# Reshaping a minibinder against TusB

Let's begin with a tyrosine. It sits on a helix of our target, the protein TusB from Pectobacterium carotovorum subsp. carotovorum, offering a ring to pack against and a hydroxyl for hydrogen bonding. Facing it is a helical minibinder of 74 residues.

Here is the target: MLHTLSCSPYHADLDTLLRGLDKGDALVLLQDGVIAALAGGNIIHRLLDSAVPLYALRPDVVARGMTEQISNSAVLIGYNEFVQLTVEHPQQLAW

And here is our starting binder: SAERNFEVYKSVFLGFLGSKGLSEKERQEVMKYALALDEEGATEFLKSKGVPESDFEPMLKLHIKVIRNYLASQ

That tyrosine is Tyr79. With the target's Leu30, Phe82 and Val83, it forms a hydrophobic patch that meets binder helices 1 and 4. Nearby, a target strand carries Gln92 and Ala94. Every structure and binding outcome here is computed, not measured. Each step alters the best binder so far, which we call the baseline.

## Step 1: Gly15 to Val

Gly15, in binder helix 1, just grazes the target's Tyr79. The binder bearing Val here is predicted to stick far worse than the baseline. No reliable pose emerges, so we can only suspect that a branched side chain lacks room.

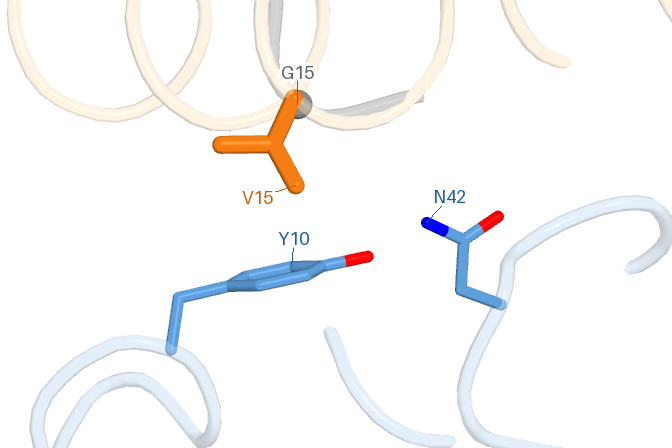
Gly15 to Val, with the old binder laid onto the new pose: old residue gray, new side chain orange, and target Tyr10 and Asn42 blue. Throughout, dashed lines are the polar contacts of just the one model drawn; the text goes by what most predictions agree on, which may be fewer bonds.

## Step 2: Glu7 to Pro, Tyr9 to Asn

In helix 1, Glu7 has no lasting partner, while Tyr9 rests against target Phe82, Thr86 and Gln92. These substitutions, placed in the baseline, probably shift predicted binding unfavorably. Asn9 hydrogen-bonds to Gln92, and binder Val8 leaves target Ser6. Proline may strain the helix, but this step cannot separate the two changes.

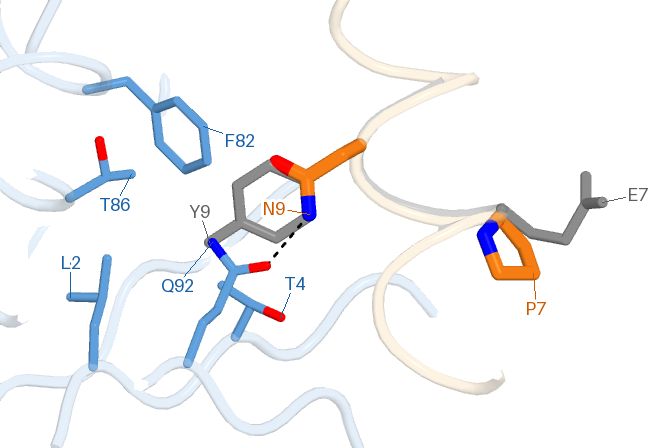
Tyr9 to Asn and Glu7 to Pro, near target Phe82, Thr86 and Gln92.

## Step 3: Tyr9 to Asn

Now Tyr9 changes alone, giving up the same ring contacts. Relative to the baseline, this raises predicted affinity, and we carry it forward.

Asn9 again bonds to target Gln92, and Val8 again leaves Ser6. But now binder Asn5 settles against Gln92 and hydrogen-bonds to the target backbone at Gln92 and Ala94. Perhaps the smaller residue helps Asn5 reach the strand, whose backbone groups suit an amide.

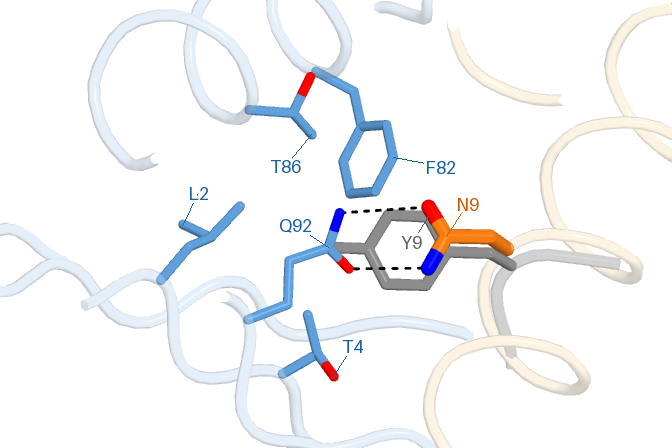
Tyr9 to Asn, near target Phe82, Thr86 and Gln92.

## Step 4: Lys25 to Ala, Lys65 to Arg, Ile67 to Ser

Lys25 lies in helix 2, the others in helix 4, and none steadily touches TusB. Given these substitutions, the variant is expected to surpass the baseline, so all three stay.

Arg65 hydrogen-bonds to target Thr86, while binder Arg4 stops leaning on target Trp95. Arginine's reach and multiple donors may help, although we cannot credit it alone.

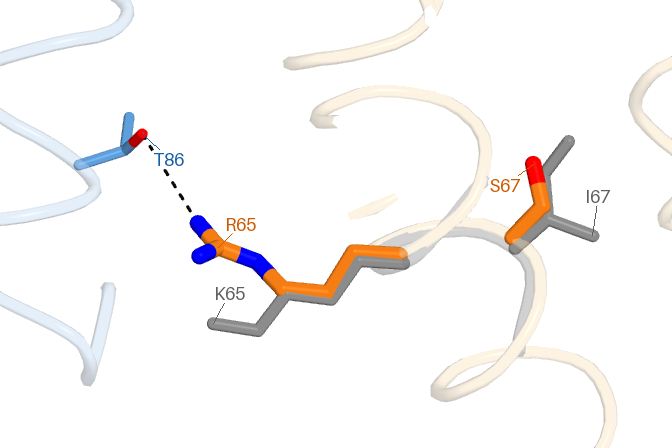
Lys65 to Arg and Ile67 to Ser, with target Thr86.

## Step 5: Asn5 to Val, Asn9 to Phe, Gly15 to Glu

Both asparagines bond to the target strand, and Gly15's backbone now bonds to target Tyr79. The binder bearing these substitutions sticks far worse in the prediction. It has no trustworthy pose; losing two amides and crowding position 15 are both plausible causes.

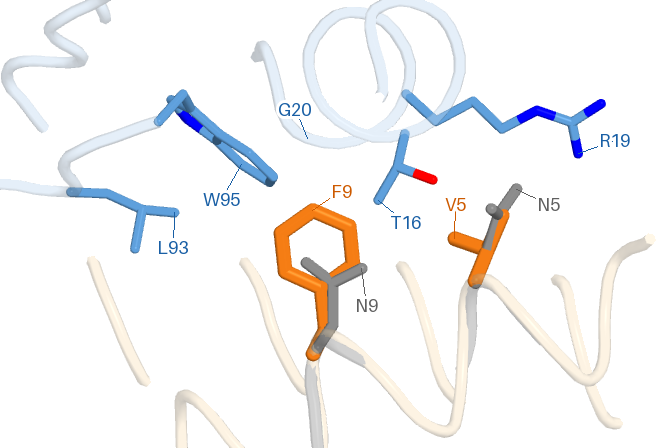
Asn9 to Phe and Asn5 to Val, with the old binder laid onto the new pose, near target Arg19, Leu93 and Trp95.

## Step 6: Phe16 to Tyr

Phe16, in helix 1, meets target Tyr79 through packing and a backbone hydrogen bond. Tyrosine, placed here, leaves predicted binding about where it was. Both contacts survive, and binder Arg65 adds a bond to the backbone of target Thr86. The extra hydroxyl seems merely tolerated, and Phe stays.

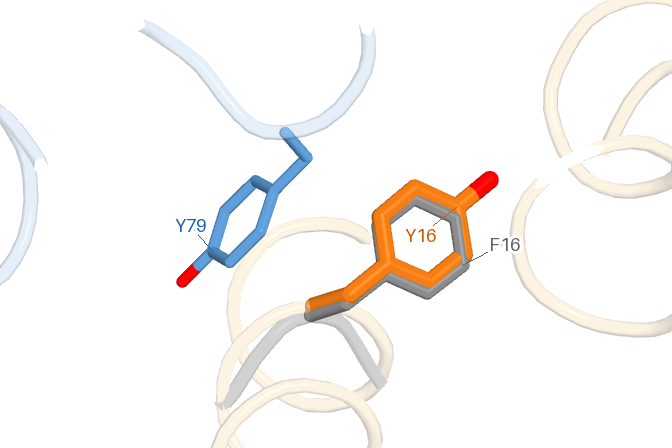
Phe16 to Tyr, beside target Tyr79.

## Step 7: Asn9 to Gln, Arg65 to Thr

Asn9 and Arg65 hydrogen-bond to target Gln92 and Thr86, respectively. Against the baseline, replacing them sharply lowers computed affinity. Both bonds vanish, though binder Arg4 gains contacts with target Ala94 and Trp95. The replacements are still polar, so reach may be the problem.

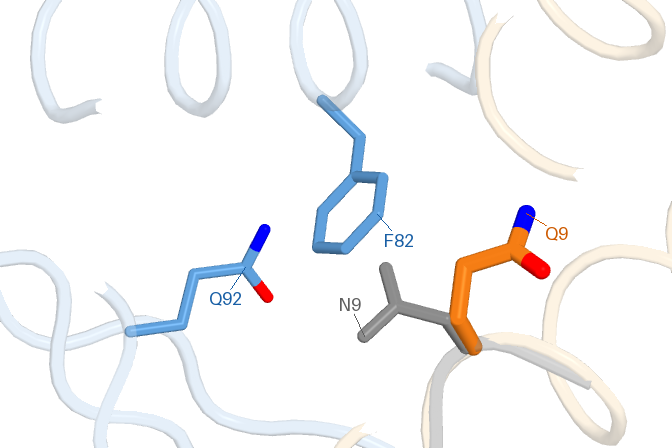
Asn9 to Gln, with target Phe82 and Gln92.

## Step 8: Lys10 to Arg, Asn69 to Asp

Neither Lys10 in helix 1 nor Asn69 in helix 4 holds on to TusB. Given this pair, the variant is expected to roughly equal the baseline. The new residues also lack partners, and binder Asn5 loses its bond to target Ala94 at no evident cost. We keep neither.

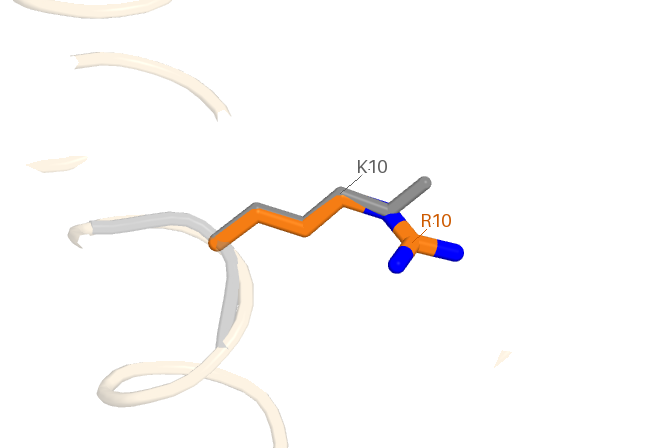
Lys10 to Arg, with no target residue close enough to draw.

## Step 9: Arg4 to Gln, Asn5 to Ile, Val8 to Leu

Along helix 1, Arg4 leans on target Ala94, Asn5 bonds to the strand, and Val8 brushes target Thr4, Ser6, Leu30 and Ala94. The binder bearing this trio is predicted to stick far worse.

Leu8 packs against Thr4 and Leu30, and Ile5 against target Gln92, while Gln4 hardly reaches Ala94. The strand bonds from position 5 disappear, as does Phe16's bond to target Tyr79. Added hydrophobic contact apparently cannot compensate.

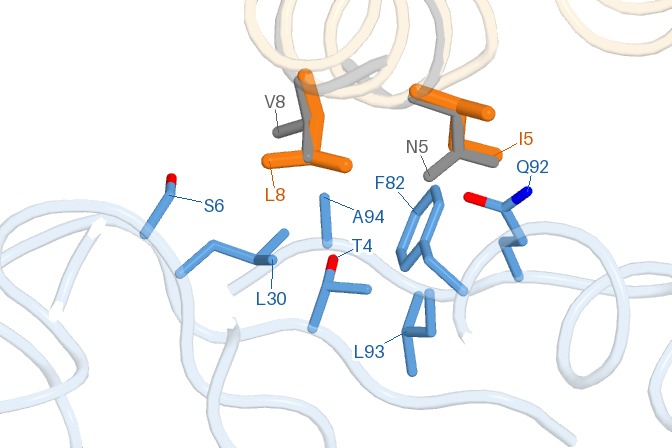
Val8 to Leu and Asn5 to Ile, near target Thr4, Leu30, Gln92 and Ala94.

## Step 10: Ser11 to Asn, Gly15 to Ile, Met59 to Trp

Ser11 bonds to target Gln31 and Gly15 to Tyr79, while Met59, in helix 4, covers target Tyr79 and Val83. These substitutions shift modelled binding very unfavorably. No dependable pose remains. All three residues grow, so crowding is a reasonable guess.

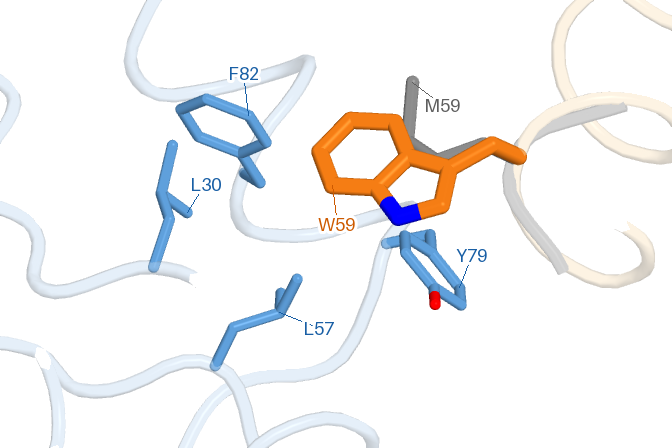
Met59 to Trp, with the old binder laid onto the new pose, near target Leu30, Leu57, Tyr79 and Phe82.

## Step 11: Asn5 to Ser, Leu62 to Phe

Asn5 holds the target strand, and Leu62, in helix 4, rests on target Phe82, Val83 and Thr86. This pair keeps predicted affinity near baseline and is not retained.

Phe62 keeps those partners, while Ser5 only skims the strand. Binder Pro58 moves from target Val83 to Asn80, and Phe16's bond to Tyr79 goes. The contacts don't explain why these losses cost so little.

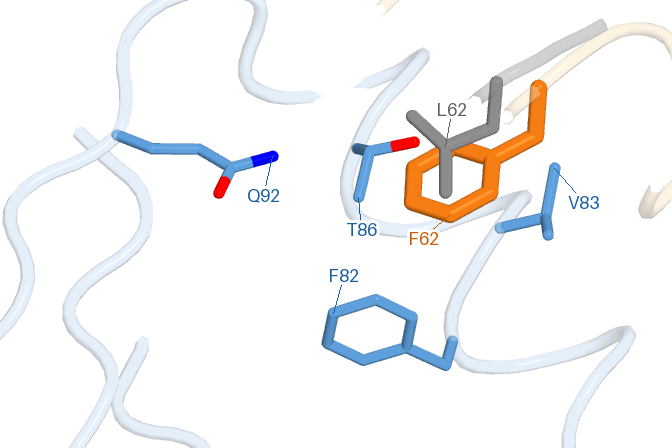
Leu62 to Phe, near target Phe82, Val83 and Thr86.

## Step 12: Glu7 to Pro, Lys10 to Arg

Neither helix 1 residue has a steady target partner. Given both substitutions, the variant is expected to slightly surpass the baseline, and we keep them.

Neither newcomer engages TusB, but binder Val8 regains target Ser6, perhaps through a small adjustment of the helix. Recall step 2: proline's effect seems to depend on the surrounding sequence.

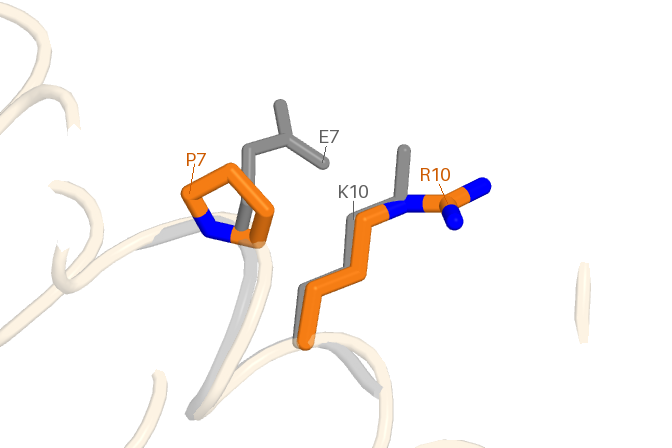
Glu7 to Pro and Lys10 to Arg, with no target residue close enough to draw.

## Step 13: Val12 to Leu, Phe16 to Glu, Met59 to Tyr

Val12, in helix 1, nestles among target Leu30, Tyr79 and Phe82; Phe16 and Met59 also press on Tyr79. The binder bearing these substitutions is predicted to stick far worse. No convincing pose appears. Adding charge and bulk at a hydrophobic patch could explain that, though no single cause is isolated.

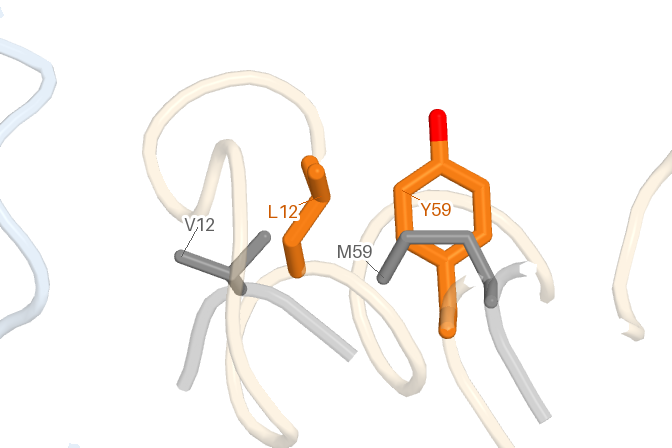
Val12 to Leu and Met59 to Tyr, with the old binder laid onto the new pose and no target residue close enough to draw.

## Step 14: Asn9 to Ile

We return to Asn9 and its bond to target Gln92. Isoleucine, placed in the baseline, shifts computed binding very unfavorably. It touches target Phe82 but loses Gln92, and binder Val8 slips off Ser6. A branched hydrocarbon seems ill suited to this partly polar spot.

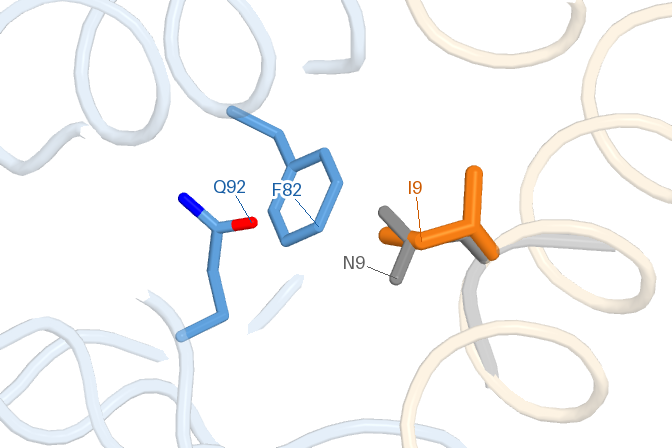
Asn9 to Ile, with target Phe82 and Gln92.

## Step 15: Asn9 to Tyr

Here the amide that bonds to target Gln92 gives way to the original ring. This keeps predicted affinity about at baseline, so Asn stays. Tyr9 packs against target Phe82 and Gln92, which may replace the bond. Asparagine's advantage in step 3 apparently depends on context.

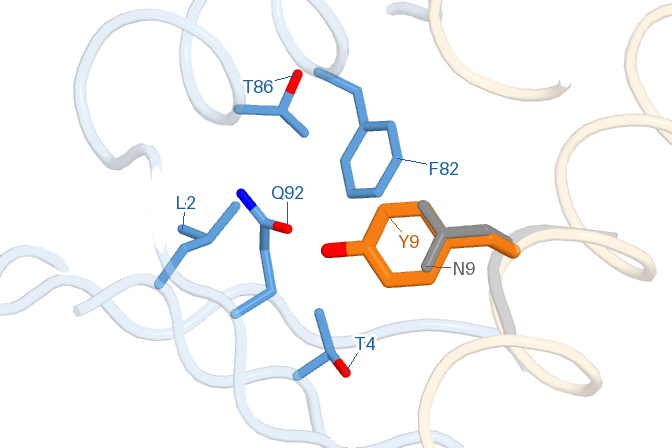
Asn9 to Tyr, near target Phe82, Thr86 and Gln92.

## Step 16: Asn9 to Gln, Ser19 to Tyr

Asn9 bonds to target Gln92, while Ser19, further along helix 1, grazes target Tyr79. Given this pair, the variant is expected to fall far short of the baseline. Yet Gln9 keeps the bond and touches target Phe82, and Tyr19 packs against Tyr79. These contacts leave the drop unexplained.

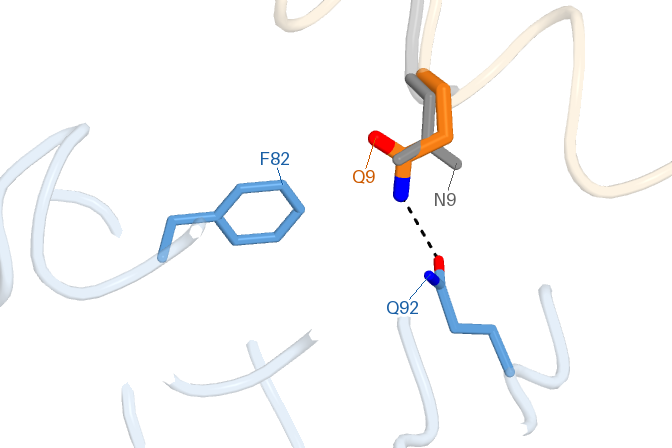
Asn9 to Gln, with target Phe82 and Gln92.

## What TusB wants from a binder

Our best design comes from step 12 and is predicted to bind far better than the start, with a confidently modelled interface. It carries Glu7 to Pro, Tyr9 to Asn, Lys10 to Arg, Lys25 to Ala, Lys65 to Arg and Ile67 to Ser.

Here is its sequence: SAERNFPVNRSVFLGFLGSKGLSEAERQEVMKYALALDEEGATEFLKSKGVPESDFEPMLKLHIRVSRNYLASQ

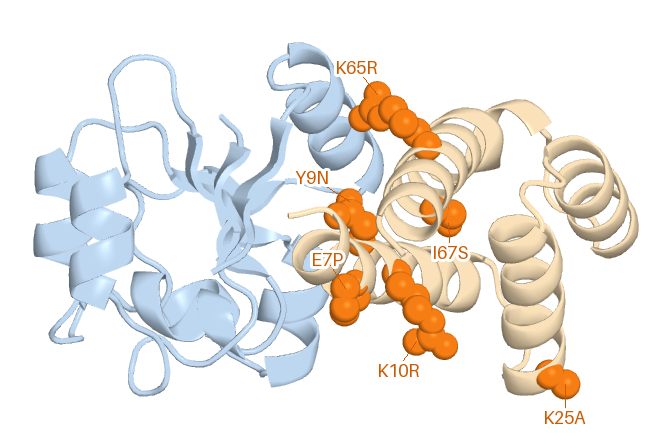
The final complex, with the target pale blue, the binder pale orange, and side chains that differ from the start as orange spheres.

The predictions favor a hydrophobic center, with binder Val12, Phe16, Pro58, Met59 and Leu62 covering the target patch around Tyr79, Phe82 and Val83. Tyr at position 16 and Phe at 62 appear tolerated. They also favor glycine at 15, whose backbone bonds to Tyr79.

Around that center, they favor short polar side chains: Asn5 for the target strand's backbone, Asn9 for target Gln92, and Ser11 for target Gln31. Tyr can also serve at 9. Arg65 arrives with a gain, but its bond to target Thr86 is not a steady feature of the final interface.

Finally, they argue against Val at 15 and Ile at 9, each tested alone. With less certainty, since these come in combinations, they discourage other bulky residues at 15, Gln at 9, hydrophobic residues at 5, and added charge or large rings at the core positions 16 and 59, respectively.